A phenylalanine at the end of a helix leads into a loop rich in aromatic side chains on this target, the electron-transfer subunit of a putative bacterial [Fe] hydrogenase. An 88-residue helical minibinder was edited against that surface. All structures and changes in binding described here were computed, and none was checked by experiment.

Target sequence: MCTSCTSCVKFKDLEEFIKKQDNKEAALIAVLHKAQELYGYLSEEVQDFVARKLEVPKSKVYGVVSFYSYFTTEPKGKYVISVCTGTACFVRGANDVLSEFKEKLGIKEGETTEDGLFTLDVLRCVGACSIAPVVLVNDEVYGYFNKSQVKTVLDEFKERK

Starting binder: HLRRRIRRELERSWEILRELLRRNERQRREIRRLFRRILRAPERDLERVTNEANQEFYDFARRNGVSLIARDIFFRTGARVNDLIANQ

Structure prediction before any mutation:
Amino acid sequence: MCTSCTSCVKFKDLEEFIKKQDNKEAALIAVLHKAQELYGYLSEEVQDFVARKLEVPKSKVYGVVSFYSYFTTEPKGKYVISVCTGTACFVRGANDVLSEFKEKLGIKEGETTEDGLFTLDVLRCVGACSIAPVVLVNDEVYGYFNKSQVKTVLDEFKERK
Amino acid sequence: HLRRRIRRELERSWEILRELLRRNERQRREIRRLFRRILRAPERDLERVTNEANQEFYDFARRNGVSLIARDIFFRTGARVNDLIANQ
Repeated sequence: MCTSCTSCVKFKDLEEFIKKQDNKEAALIAVLHKAQELYGYLSEEVQDFVARKLEVPKSKVYGVVSFYSYFTTEPKGKYVISVCTGTACFVRGANDVLSEFKEKLGIKEGETTEDGLFTLDVLRCVGACSIAPVVLVNDEVYGYFNKSQVKTVLDEFKERK
Repeated sequence: HLRRRIRRELERSWEILRELLRRNERQRREIRRLFRRILRAPERDLERVTNEANQEFYDFARRNGVSLIARDIFFRTGARVNDLIANQ
């Protein structure tokens, strides 16, 4: 009986997801993705649980978490907006896009709106960005992005709430 | 149809990644190989094969210096494919 173990109750849904995986080692990324969906961010406690249940080193879990910018170890807003500010994106107006997001959201890079809906981040893209400017909103990629689209995108995601 | 929706997602991402990585044939070739492996998998194996492809990409990308945005695009593609599989 695990009813006296608070970790067992907290991680019930995640453990159930892990049990469905045919190849535990290959499932690490999918499990971490599920965990972030369930808990909002990958705390040290969540990472420790994942490492234990998948029987992988904690260092490997942290390696994956730090490798992909999607993963966060701190609470983030429901929608994470990432603006590419690499050299090619800068030439094509990424700073104007970033400034428009700051103005419309009332926050700086790395901050989350007061209602918890949006976090604004920047990405440094090293390499040719022929589709620049690039904006990411969680799983969605927007290329050739200009500042006139900022309000439309924000309004769309606000309606998804 | 699930396979058709997955193909659409992979093709969208491939167009972006191909251009982003136009000067790196090795990275383009590996990504194309992994996407084709997902597309060829039987439906009962799609989740497992997608997870395996994601892990293989992680190992490859670490060794070959794949750019930050290319990593994120691949990851997000795999996540969307997994969402399609889970939701039919």

The starting binder laid helices 3 and 4 across the target's aromatic stretch, F67 to F71. Each mutant was made from the best design so far, called the reference, and compared with it.

The first mutant carried N54Q, in helix 3, where the asparagine grazed target I29 and Y68. Given this edit, the model expected diminished binding. No reliable binding mode emerged, and the old contacts did not explain why one extra methylene should matter.

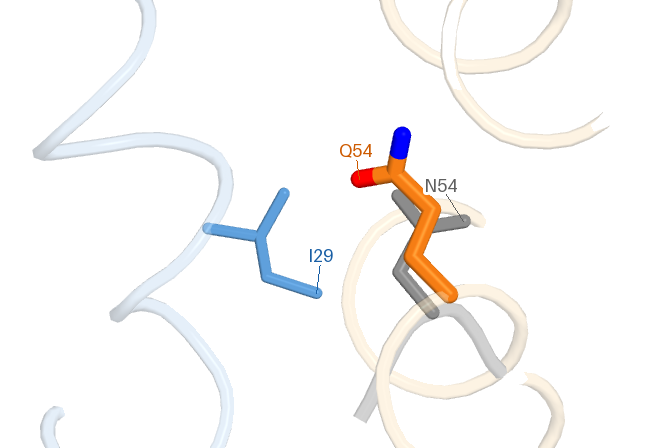
Binder edit N54Q beside target I29, with the old side chain gray, the new one orange and the target's residues blue. Throughout, dashed lines are the polar contacts of just the one model drawn; only those that persist from model to model count as bonds in the text.

In R23M+D72E, the loop arginine had no lasting target contact, while D72 in helix 4 hydrogen-bonded to the side chain and backbone of target S69. Predicted binding was worse than that of the reference. The mutant could not be placed with confidence, and the blame could not be divided between its edits.

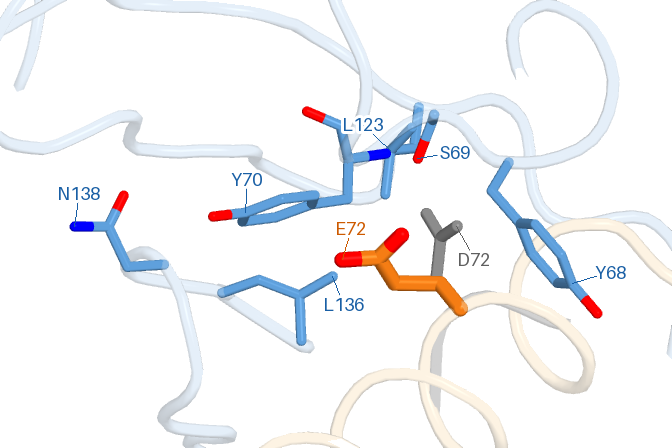
D72E, overlaid on the earlier pose, near target Y68, S69 and Y70.

E19K+D72L+F75K changed the same aspartate, a helix 1 glutamate resting on target S130, and a helix 4 phenylalanine nestled among target I29, H33, Y68, Y70 and F71. This mutant was predicted to bind more loosely. Its position was uncertain. Leucine has no side-chain hydrogen bonds to offer, and lysine would bring charge into a largely nonpolar pocket, so either may have contributed.

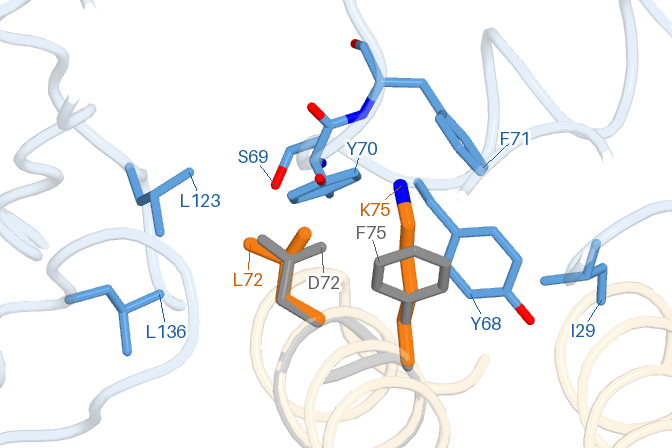
F75K and D72L, overlaid on the earlier pose, among target I29, Y68, S69, Y70 and F71.

In F57V+S67N+R76W, binder F57 had brushed target Y68, and binder S67 had brushed target V126. R76 in helix 4 lay against target Y70, N138 and D139, hydrogen-bonding to the N138 backbone. Computed affinity declined. No dependable complex was found. Losing a flexible, positive side chain beside an acidic loop was a plausible cause, though not an isolated one.

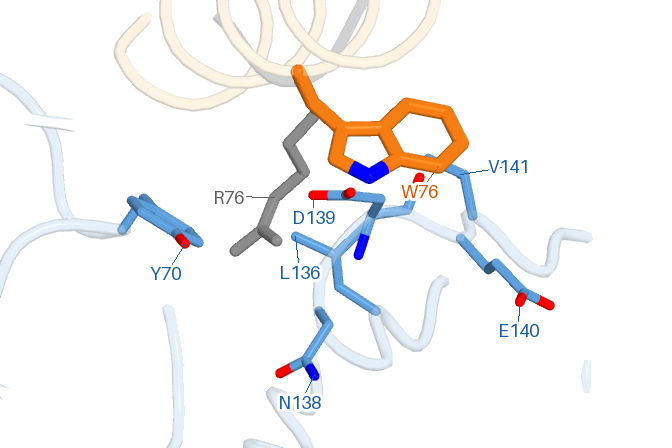
R76W, overlaid on the earlier pose, near target Y70, N138 and D139.

N51S shortened a helix 3 residue that hydrogen-bonded to target Q21. Its modelled effect was to reduce binding. The pose became uncertain, perhaps because serine could not span the distance to Q21. The starting design remained the reference.

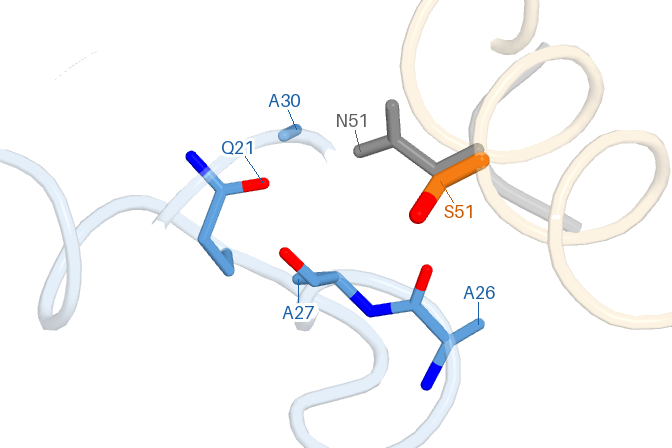
N51S, overlaid on the earlier pose, near target Q21, A26 and A27.

I69A+D72E altered two helix 4 residues: the isoleucine had rested on target C125 and V134, and the aspartate had bonded to target S69. The predicted result was a large improvement in binding. Binder A69 touched target A128 and formed a backbone-to-backbone hydrogen bond with V126. E72 lay along target Y68 and S69 and bonded to the backbone of S69 and Y70. Binder S67 and L68 also settled onto the target's V126–G127 loop. The smaller alanine may have let the helix sit where the longer glutamate fitted. Since D72E had also appeared in a losing mutant, the credit belonged to the pair, which became the reference.

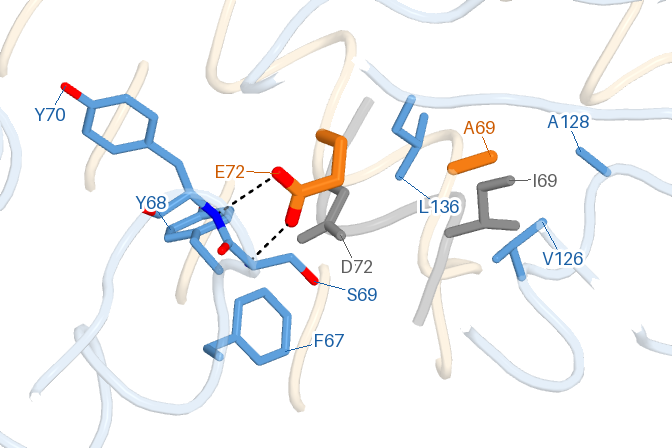
D72E and I69A with target Y68, S69, Y70, V126 and A128.

R71I+R76Q replaced two helix 4 arginines. R71 lay on target F67 and Y68 and bonded to the F67 backbone, while R76 now rested on target D139 and E140. The model expected greatly diminished binding. I71 kept the aromatic contacts without the hydrogen bond, Q76 held no lasting contact, and binder A79 left target H33. Removing positive charge beside the acidic loop may have loosened this part of the helix.

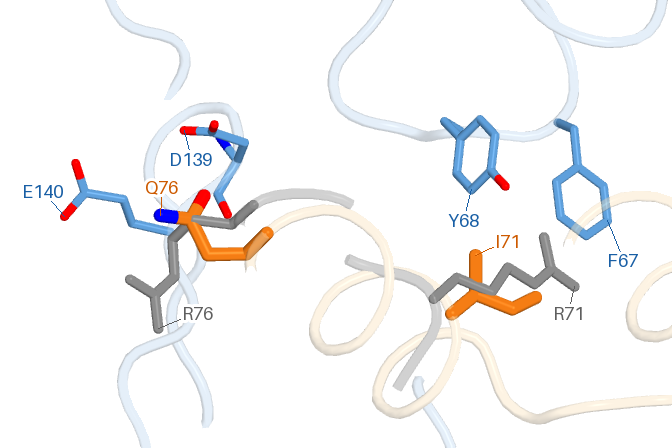
R71I and R76Q with target F67, Y68, D139 and E140.

N51S+A61Y changed two helix 3 residues. N51 bonded to target Q21 and touched A26 and A27, while A61 sat against target F67. Predicted binding was far worse than the reference's. No trustworthy pose remained. N51S had already been unfavorable alone, so crowding by the tyrosine was possible but unproven.

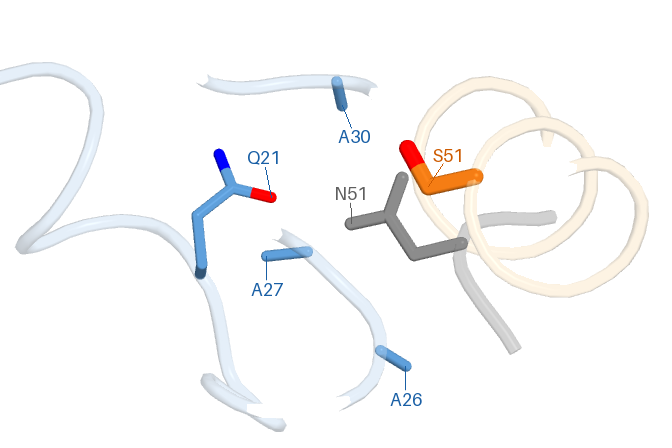
N51S near target Q21, A26 and A27.

E52D+R71E+F75L involved binder E52, which bonded to target N23, R71 on target F67 and Y68, and F75 in the aromatic pocket. This mutant was predicted to bind much more loosely. It could not be positioned reliably. A shorter reach, a reversed charge and a less completely filled pocket were all possible causes.

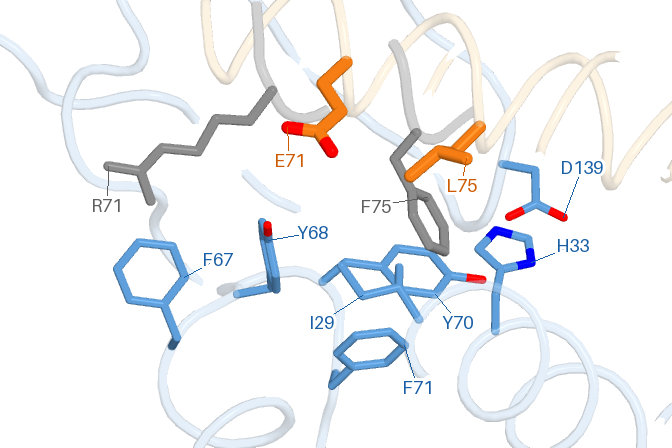
F75L and R71E with target I29, H33, F67, Y68, Y70 and F71.

In R22T+F57W, both original residues were peripheral: the loop arginine skimmed target S130, and the helix 3 phenylalanine skimmed target Y68. Computed affinity declined steeply. The pose was again uncertain. Such faint contacts did not explain the loss, although an effect on the binder's own fold was conceivable.

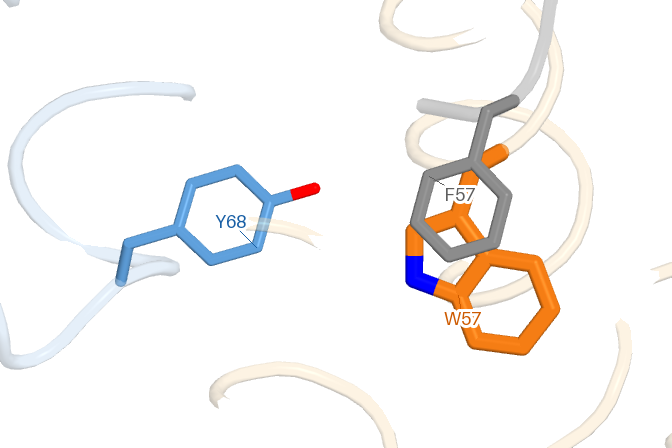
F57W beside target Y68.

R22M+E72L changed that arginine again, together with the glutamate bonded to the backbone of target S69 and Y70. The modelled effect was a large reduction in binding. M22 made no lasting contact, and L72 lay against target Y70, L136, D139 and V141. Binder R62 and A69 lost their packing on target F67 and A128, and binder E47 lost a bond to Q21. The new nonpolar contacts apparently could not replace a carboxylate that accepted hydrogen bonds from the backbone, though R22M may have shared the blame.

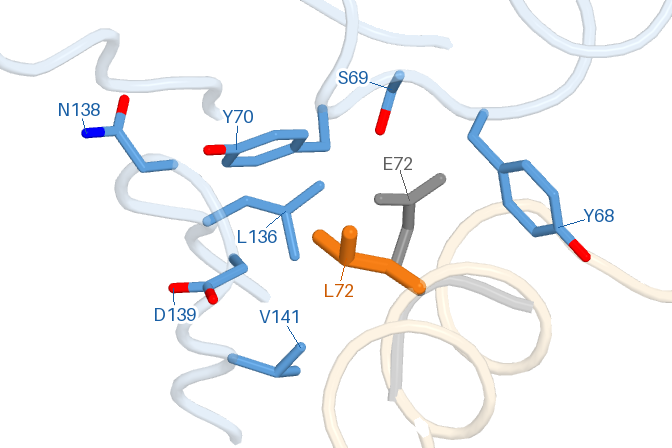
E72L among target S69, Y70, L136, D139 and V141.

In I16L+S67E+L68E, the helix 1 isoleucine had no lasting contact. Binder S67, just before helix 4, touched target G127, and binder L68 lay on target V126, joined to it backbone to backbone. An improvement in binding was predicted. L16 reached target I131 and Y144, E67 bonded to the backbone of target V126 and G127, and E68 touched target L123 and bonded to the R124 backbone. Binder E19 met target S130 and I131, while binder A69 and R71 lost their backbone bonds. The glutamates probably suited the loop's exposed backbone, and leucine the nonpolar patch, but their shares were inseparable. All three were carried forward.

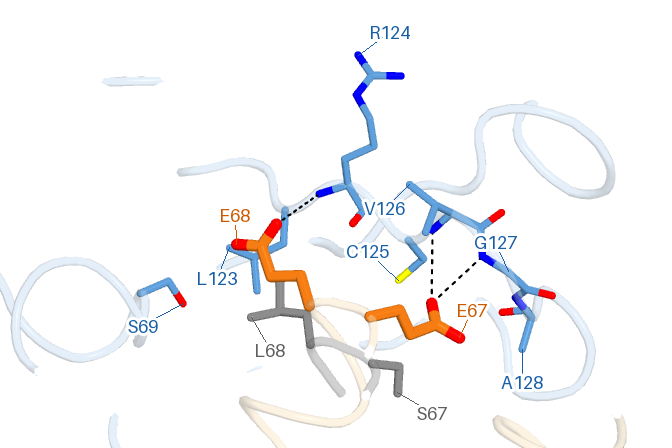
L68E and S67E along the target segment from L123 to A128.

E72P replaced a glutamate that now touched target Y68, S69 and L136 and bonded to S69 and the Y70 backbone. The model expected greatly diminished binding. P72 touched only target L136 and V141, and although some contacts appeared elsewhere, binder L16, Y58 and R62 lost packing. Proline removed the hydrogen-bonding side chain and may also have distorted helix 4.

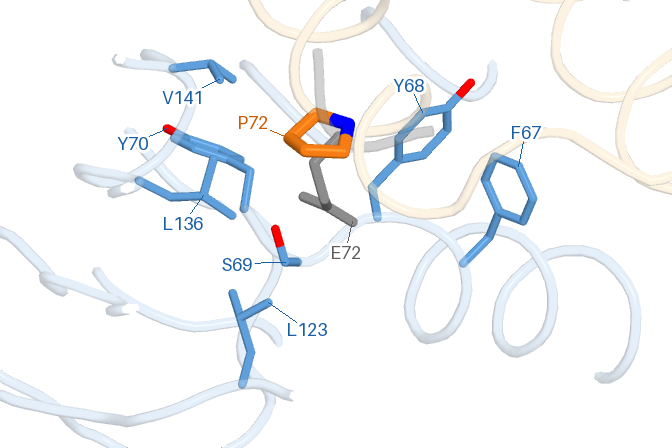
E72P among target Y68, S69, Y70, L136 and V141.

N54Q was then made on the current reference, where the asparagine just grazed target I29. Predicted binding was far better than the reference's. Q54 rested properly on I29, binder R12 gained a salt bridge to target E140, and binder E68 bonded to target S69 as E72 lost its bond to that side chain. The longer glutamine probably closed a small gap. The same edit had hurt the starting design, so its value seemed to depend on how the intervening edits had seated the binder. It was kept.

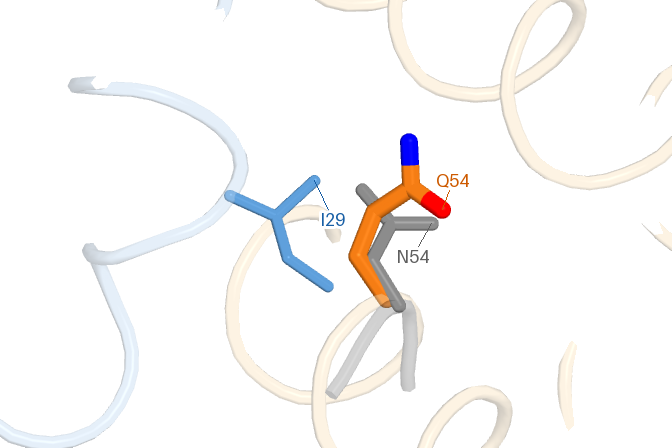
N54Q beside target I29.

L20Y enlarged a helix 1 leucine lying on target A128 and I131. Computed affinity declined sharply. Y20 held no lasting contact, and binder R12 lost both its salt bridge to target E140 and its bond to the V141 backbone. The ring was probably too bulky for this spot and shifted helix 1.

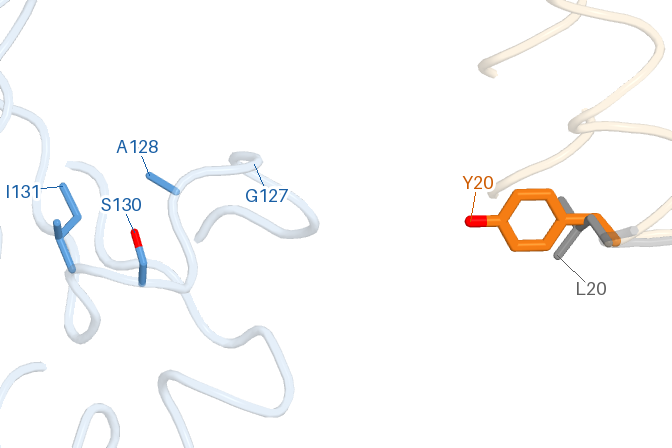
L20Y near target A128, S130 and I131.

The best design was therefore I16L+N54Q+S67E+L68E+I69A+D72E, with a confidently modelled interface and far better predicted binding than the start.

Final binder: HLRRRIRRELERSWELLRELLRRNERQRREIRRLFRRILRAPERDLERVTNEAQQEFYDFARRNGVEEAAREIFFRTGARVNDLIANQ

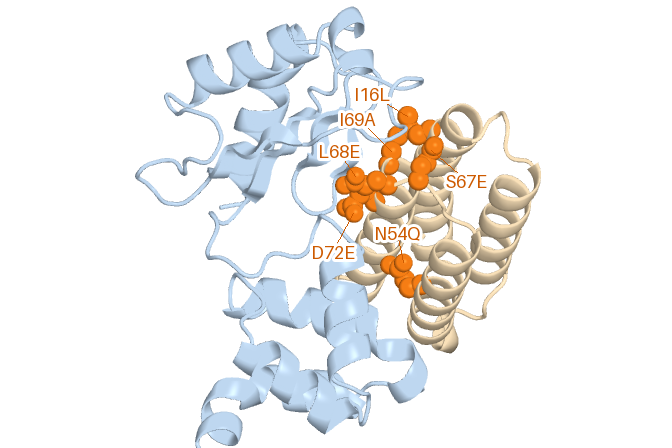
The final complex, with the target pale blue, the binder pale orange and side chains that differ from the start as orange spheres.

Against this target, the predictions favored covering the aromatic stretch with binder F75 in the pocket and Y58, A61, R62 and R71 around target F67 and Y68. They favored glutamate at binder position 72, facing the backbone of target S69 and Y70, together with a small alanine at 69. Glutamates at binder positions 67 and 68 and leucine at 16 were favored as a group, with leucine retained at 20 against target I131. The preferred design also kept arginines at 12, 76 and 80 facing the target's acidic D139 and E140, and asparagine at 51 reaching target Q21. Glutamine at 54 was favored only once the other edits were present.

The clearest edits to avoid, each unfavorable alone in the model, were serine at 51, proline at 72 and tyrosine at 20. Leucine at 72 and replacements of binder R22, F57, R71, F75 or R76 also fared poorly, but only in combinations, so those warnings were less certain.